# Nanobody substitutions at the surface of a YCII-related protein

Target, a YCII-related domain-containing protein from Anaerolineae (possibly a single domain): MPAGRICWGCGSKPLLKKVSGTASNRVSGDKPVSEIKYFTYVIHPTRPAMLTEGPTPQEAEIISNHFDYLKALVDQGVGIFVGRTLTTDEHTFGITVFQADSEEAAREIMNGDPAVIAGVMRAELFPFKIVLAGKIP

Starting nanobody: EVKLVESGGGLVQPGGSLRLSCAASGSGSFMFTMGWYRQTPGKQRDLVADIASYGRTDYGDSVKGRFTISRDNTKNTVYLQMNSLKPEDTAVYYCYGLSFNEKEYWGQGTQVTVSS

A model of the two together, with the target as the first chain:
């Protein structure tokens, strides 16, 4: 739960319909843990040579903004896990596991990534279930 | 073979400046992170500064505000501008490189001596 007064990335789909009662309503966005939805988006560089020959100045700026975007997601409690493969070939990918209220909201988060917007990375979104999680040593 | 070659070390008076350079060469030698560590006799290597290919930097606490790291991705070269040098900056400075798949590379080291 954010303690701050500023709402970053507020969802576009408020739960406004069921006003019939006030009881258990989820107007504030509170949900039981069992109703939390997870998603992942997987990214691949559109120019793999960026990893072995280096980014252009434009690519470097976009990658910096991309990192800041992911960090903000994690700091806000939206991002659960961000990682990448330690590879440089066509199998190289990054992964962002995060929570969102709907697939539409999740797609807005993926498409808000500066690397996706600029076409430095291509991305695909998947509904996701966290089956097990260990501690990071 | 990938090689890191340092240059720019030497003797300088307290308060002076030096600029170190390090170039990575060899096929597949682009370094996702490049930087500098330093070592005095009998001690472990300490981070001085590093810089990612996309520009993000990190500095050791004792050098913040005095040293500036930069890089030229097209030359696969990292630079360390060292200003306001102090006797405690005397050390062997090692160039460090980390590939995207996290292979580590080290230069042979260059001596920096700050003495009147």
């Amino acid at each position: 739960m954010p303690a701050g007064r500023i709402c970053w990335g507020c969802g576009s789909k408020p739960l406004l319909k069921k006003v019939s009662g006030t009881a258990s309503n989820r107007v504030s966005g509170d949900k039981p843990v069992s109703e939390i939805k997870y998603f992942t988006y997987v990214i691949h560089p559109t120019r793999p040579a960026m990893l072995t020959e280096g980014p252009t100045p434009q690519e470097a700026e976009i990658i910096s903004n991309h990192f800041d975007y992911l960090k903000a997601l994690v700091d806000q409690g939206v991002g659960i896990f961000v990682g990448r493969t330690l590879t440089t070939d066509e199998h190289t990918f990054g992964i962002t596991v995060f929570q969102a209220d709907s697939e539409e909201a999740a797609r807005e988060i993926m498409n808000g990534d500066p690397a996706v917007i600029a076409g430095v990375m291509r991305a695909e979104l998947f509904p996701f279930k966290i089956v097990l999680a260990g501690k990071i040593p | 073979e990938v090689k890191l070659v340092e240059s720019g070390g030497g003797l300088v008076q307290p308060g002076g400046s030096l600029r170190l350079s390090c170039a990575a060469s060899g096929s597949g030698s682009f370094m996702f992170t490049m930087g500098w560590y330093r070592q005095t006799p009998g001690k472990q290597r300490d981070l001085v500064a590093d810089i990612a290919s996309y520009g993000r930097t990190d500095y050791g606490d004792s050098v913040k505000g005095r040293f500036t790291i930069s890089r030229d991705n097209t030359k696969n070269t990292v630079y360390l501008q060292m200003n306001s040098l102090k006797p405690e900056d005397t050390a062997v400075y090692y160039c460090y490189g980390l590939s995207f798949n996290e292979k580590e590379y080290w230069g042979q080291g260059t001596q920096v001596t700050v003495s009147s």

The site comprised a helix-and-loop stretch of the target, L51 to D68, and a strand running into a loop, R84 to T92. The nanobody met the first mainly with F30 (CDR1) and S53, Y54 and R56 (CDR2), and the second with F100, N101 and E102 (CDR3). Numbering is sequential along each chain rather than by an antibody scheme.

None of these nanobodies was made or assayed; all structures and binding effects were computed. Each candidate was built on and compared with the baseline, the best design up to that point.

## CDR3 position 101 and the CDR1 and CDR2 contacts

N101I was predicted to strengthen binding. The asparagine had touched only target L86, whereas isoleucine, in a shifted pose, lay against both L86 and T87. A branched hydrocarbon probably suited the leucine better than a polar amide did. This candidate became the baseline.

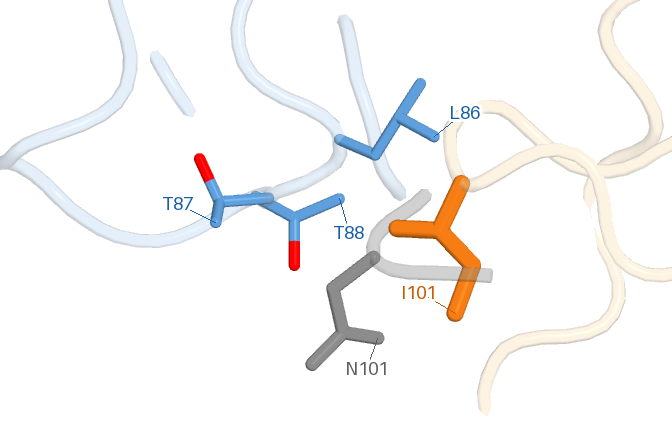
N101I beside target L86, T87 and T88, with the old side chain gray, the new one orange and target residues blue. Only one of the repeated predictions is pictured each time, with dashes for its possible hydrogen bonds; the description keeps to bonds found in a majority of the models.

D58Y with I101H was strongly disfavored by the calculation, which gave no reliable complex. D58, in CDR2, had made no consistent contact, so suspicion fell on the polar ring replacing I101 against target L86 and T87, although the pair was not separated.

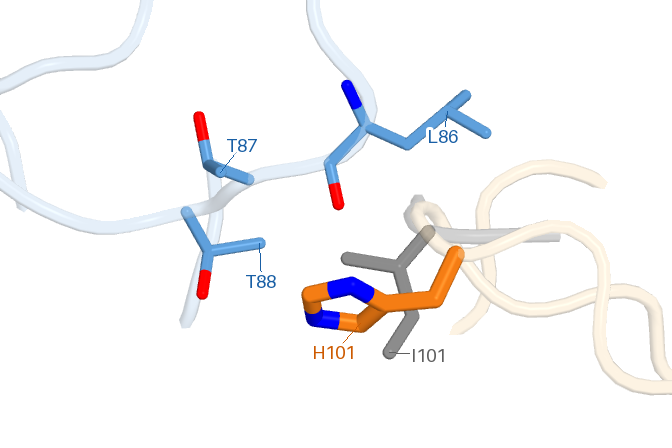
I101H near target L86, T87 and T88.

Predicted affinity decreased sharply with F30A and R56F, and the binder could not be placed with confidence. Alanine removed the ring that had covered target E53, G54 and P55. Phenylalanine replaced an arginine that had rested on target F67 and formed a salt bridge with D68. Either loss could have been responsible.

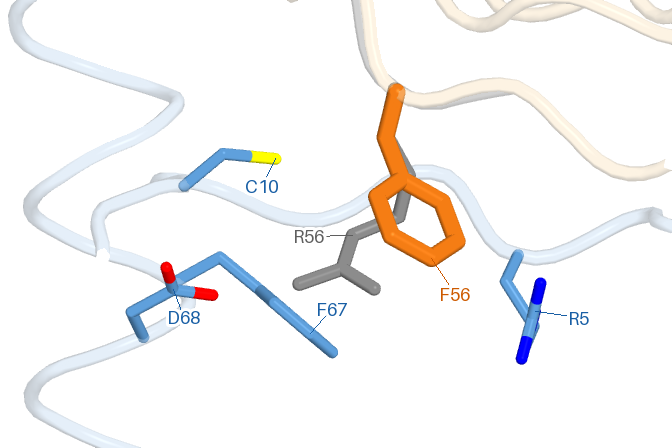
R56F laid onto the baseline pose, near target F67 and D68.

L98I with I101S was predicted to bind more weakly. Position 98, in CDR3, had no persistent contact in either form. Serine formed a hydrogen bond to the backbone of target L86 but gave up the isoleucine's packing on L86 and T87, apparently a poor exchange.

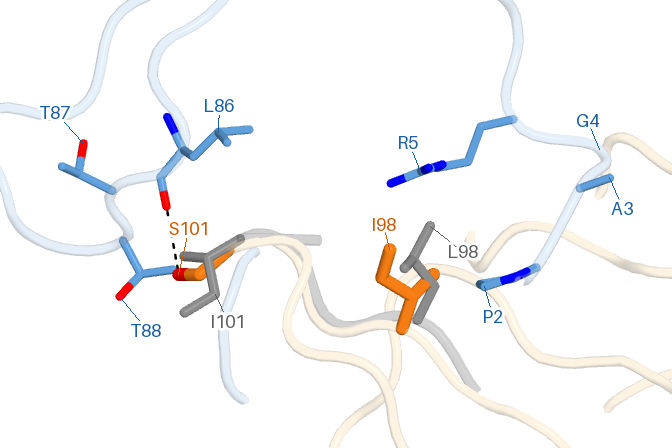
I101S and L98I, with target P2 to R5 and L86 to T88.

## The aromatic contacts and the interface margins

Y54W with F100Y was predicted to boost binding. Tryptophan kept the helix contacts with target A60, I63 and S64, while the packing and backbone hydrogen bond that Y54 had made with target C7 disappeared. Y100 retained target L51, R84, T87 and T88 and the backbone hydrogen bond to R84, but lost W8 and T92. The contacts did not explain the gain, and neither substitution could be credited alone. Both entered the baseline.

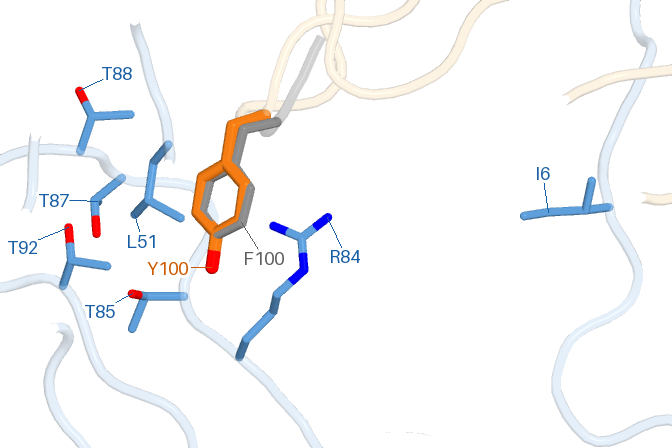
F100Y among target L51, R84, T87, T88 and T92.

D50T in CDR2 with K103R in CDR3 left predicted affinity essentially unchanged. The pose moved, but neither position engaged the target consistently before or after. The baseline was kept.

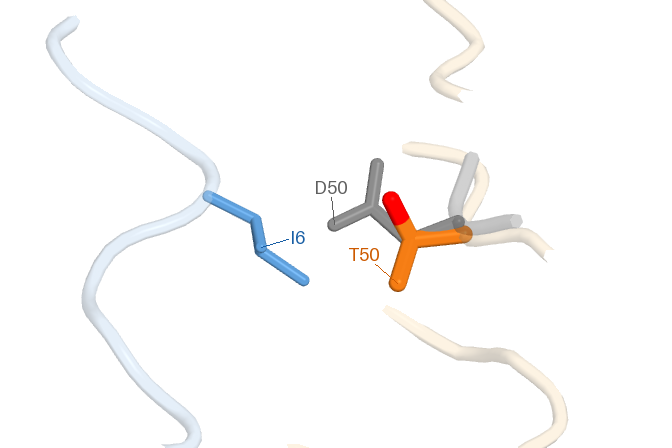
D50T shown with target I6.

## CDR1 and CDR3 at the target's loops, and the CDR2 flank

F30Y with I101M was predicted to weaken binding greatly, leaving no dependable pose. It added a hydroxyl to the ring lying along target T52 to P55 and put a longer, flexible chain against target L86 and T87. Their separate effects were unresolved.

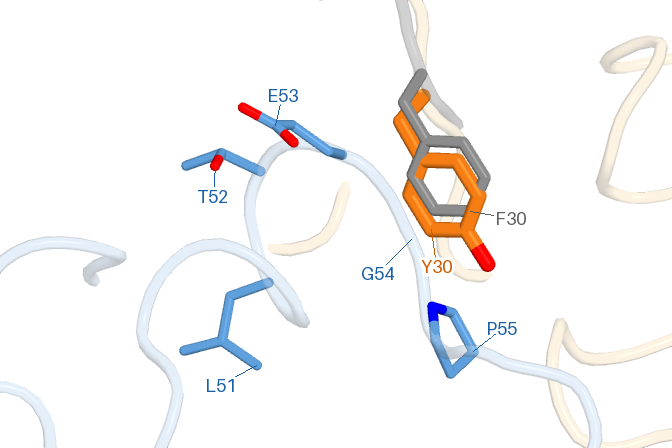
F30Y beside target L51 to P55.

The calculation also heavily disfavored F30N with E102I and yielded no credible complex. Asparagine offered far less surface to target T52 to P55. Isoleucine could not reproduce the salt bridge that E102, in this baseline, made with target R84 while leaning on L86.

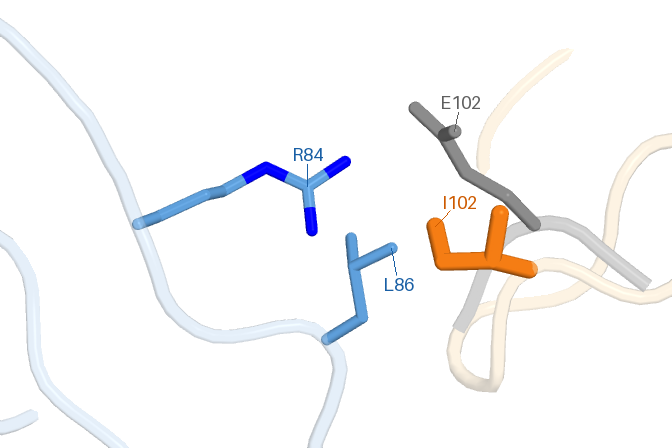
E102I laid onto the baseline pose, near target R84 and L86.

R56M was predicted to diminish binding. Methionine still touched target F67, but binder F30 lost its contact with target T52. The arginine's salt bridge to target D68 was already absent from this baseline, so its advantage may have lain in how a flat, cationic group meets an aromatic ring.

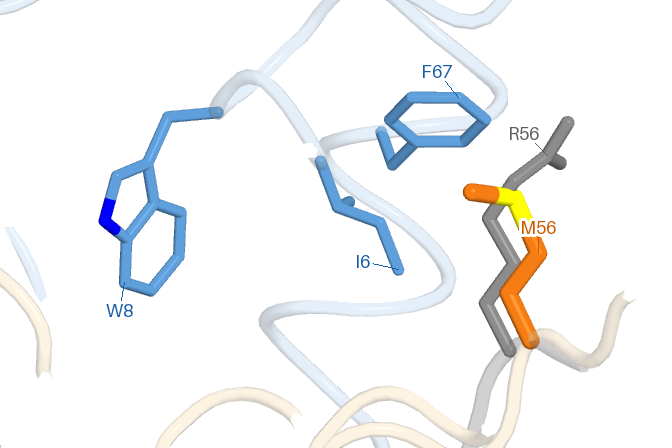
R56M with target I6, W8 and F67.

With I101F alone, predicted affinity decreased steeply and no trustworthy pose emerged. Hydrophobicity was therefore not sufficient at target L86 and T87; the rigid ring was probably too bulky for the space that isoleucine occupied.

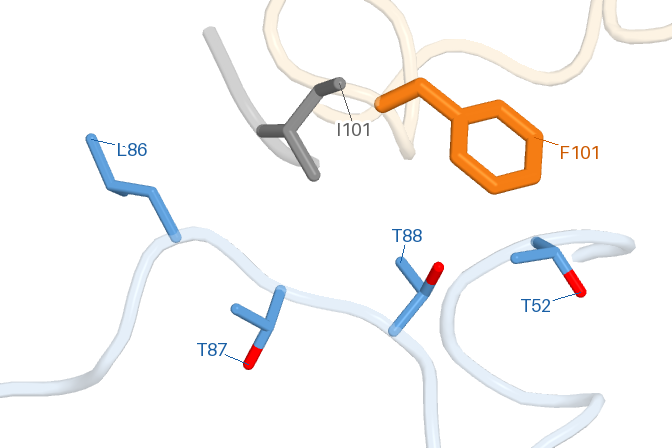
I101F laid onto the baseline pose, near target T52 and L86 to T88.

E102Y was predicted to bind far more weakly, again without a well-defined complex. The glutamate had paired with target R84 and packed on L86. Lost charge, added bulk or both could have accounted for the result.

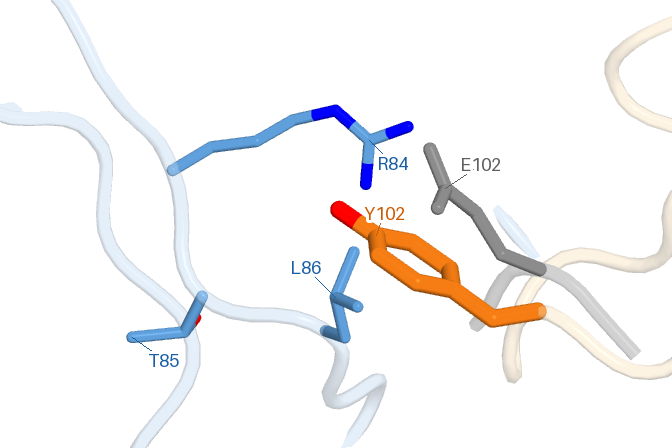
E102Y laid onto the baseline pose, near target R84, T85 and L86.

D58F had little effect on predicted binding. Where aspartate had found no regular partner, the ring reached target G11 and S12 in a shifted pose. These small residues probably offered little nonpolar surface to bury, and the substitution was not retained.

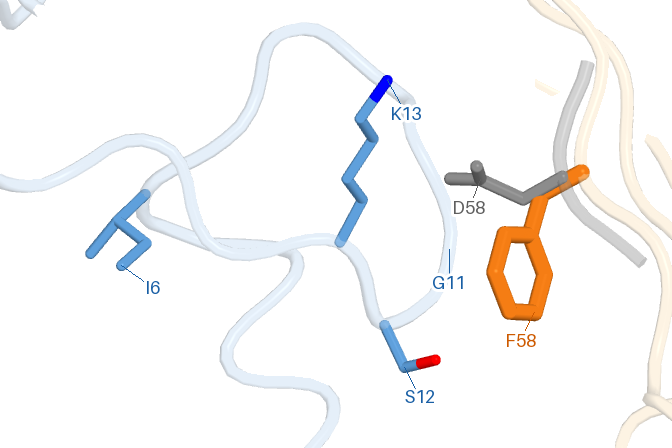
D58F near target I6, G11, S12 and K13.

## Around target L51 and R84, and along the helix

D58N with Y100M was predicted to diminish binding severely. Position 58 stayed out of steady contact. Methionine preserved the backbone hydrogen bond to target R84 but packed only on T88, losing L51, R84 and T87. As the pose shifted, binder F32 moved from target L51 to R84, and binder E102 lost its salt bridge. Removal of the ring was the likelier cause.

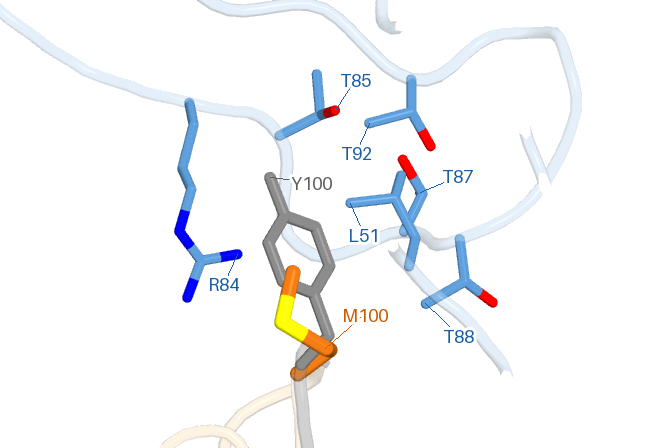
Y100M among target L51, R84, T87, T88 and T92.

F32D in CDR1 with D50T was predicted to bind more tightly. F32 had rested on target L51, whereas aspartate only grazed R84, and position 50 still had no stable partner. The pose shifted and binder E102 lost its salt bridge to R84, so the contacts offered no clear explanation. An acid near that arginine may have helped, and D50T had been neutral alongside K103R, but F32D was never tried alone. Both were carried into the baseline.

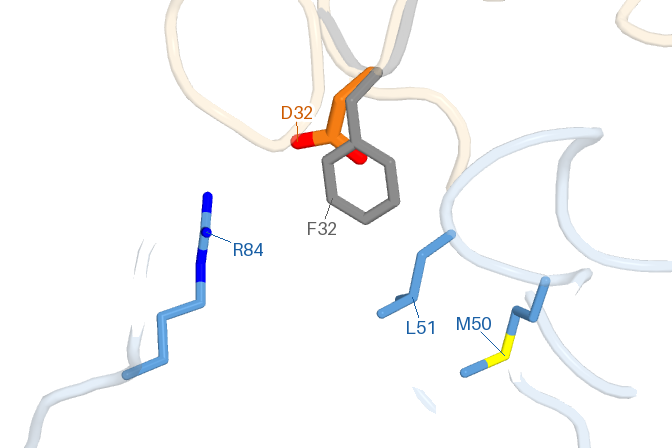
F32D near target M50, L51 and R84.

F30Y with W54Y caused a large decrease in predicted affinity. In the altered pose, Y30 kept target T52, E53 and G54 and added P55. Y54 held only target I63 and S64, whereas tryptophan had also spanned A60 and F67 in this baseline. Reduced coverage of the helix was a plausible cause, although F30Y had now appeared in two disfavored pairs.

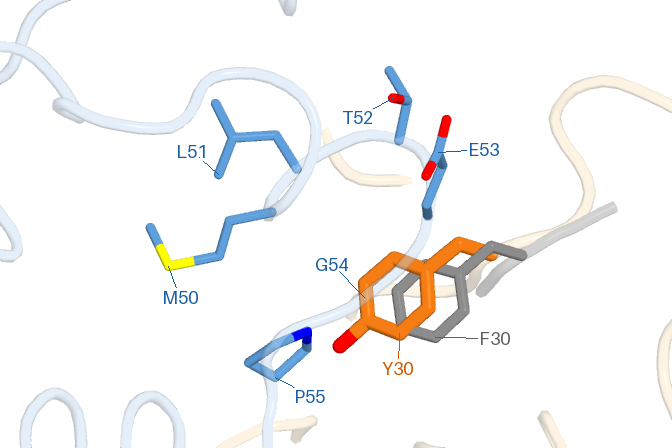
F30Y beside target M50 to P55.

Y100L was predicted to weaken binding. Leucine maintained the backbone hydrogen bond to target R84 and touched L51 and T88, but no longer packed on R84 or T87. The pose moved, and binder F30 gained target P55 without making up the deficit. A broad ring appeared to fill this site better than an aliphatic chain.

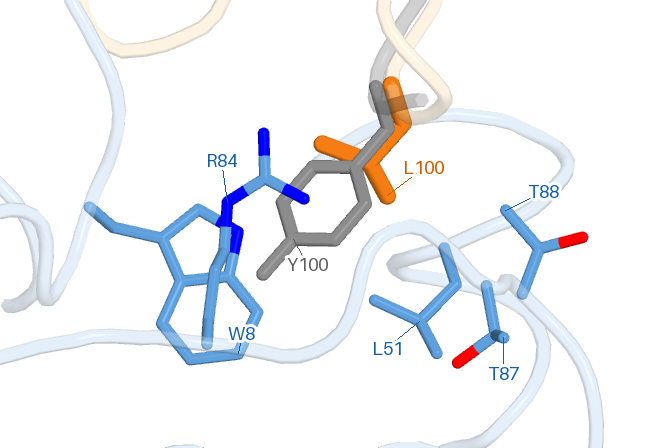
Y100L with the old binder laid onto the new pose, near target L51, R84, T87 and T88.

Y100R was disfavored by the calculation. Arginine kept the backbone hydrogen bond and the packing on target L51, R84 and T88, but brought a positive charge close to R84. In the shifted pose, both it and binder I101 lost target T87. Repulsion and poorer packing probably outweighed a new salt bridge between binder D32 and target R84.

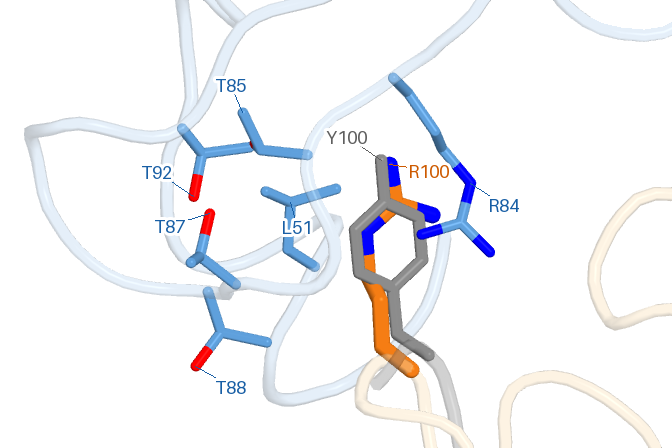
Y100R among target L51, R84, T87, T88 and T92.

R56V with I101F was predicted to bind much more weakly, and its placement was unreliable. Valine shortened the side chain that had reached target F67. The ring introduced beside target L86 and T87 had been strongly disfavored alone and may have sufficed here.

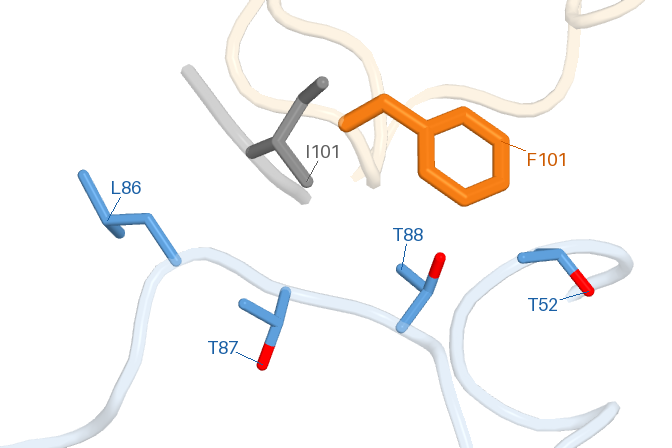
I101F laid onto the baseline pose, near target T52 and L86 to T88.

## The complete interface

The best design carried F32D, D50T, Y54W, F100Y and N101I. It was predicted to bind far more tightly than the starting nanobody, with a confidently modelled interface.

Final nanobody: EVKLVESGGGLVQPGGSLRLSCAASGSGSFMDTMGWYRQTPGKQRDLVATIASWGRTDYGDSVKGRFTISRDNTKNTVYLQMNSLKPEDTAVYYCYGLSYIEKEYWGQGTQVTVSS

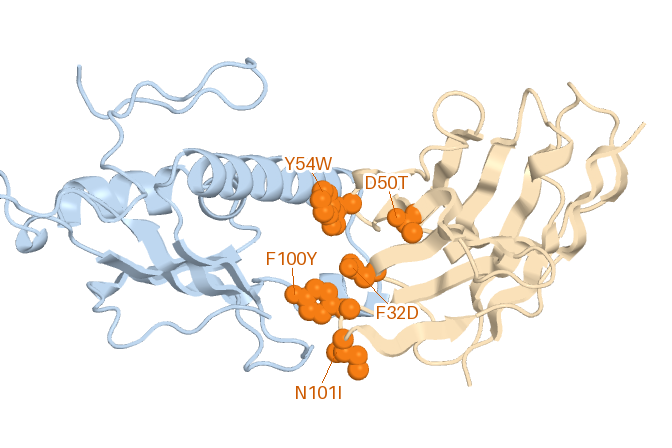
The final complex, with the target pale blue, the binder pale orange and side chains differing from the start as orange spheres.

On the target's strand and adjoining loop, the predictions favored an aromatic ring at binder position 100, covering L51, R84, T87 and T88, with a backbone hydrogen bond to R84. Aliphatic or cationic replacements kept that bond yet fared worse. Position 101 was best served by a compact, branched hydrophobe against target L86 and T87; phenylalanine was strongly disfavored, and polar residues did less well. Glutamate was preferred to tyrosine at 102, beside target L86, although its salt bridge was not a constant feature.

On the other stretch, the predictions favored tryptophan at binder position 54 across target A60, I63, S64 and F67, arginine at 56 against F67, and phenylalanine at 30 along T52 to G54, with binder S53 resting on target P55. Every candidate replacing F30 was strongly disfavored, though each carried a second substitution. At the margins, extra contact from position 58 brought no predicted benefit. Near target R84, the calculation accommodated an acid at binder position 32 and disfavored a positive charge at 100.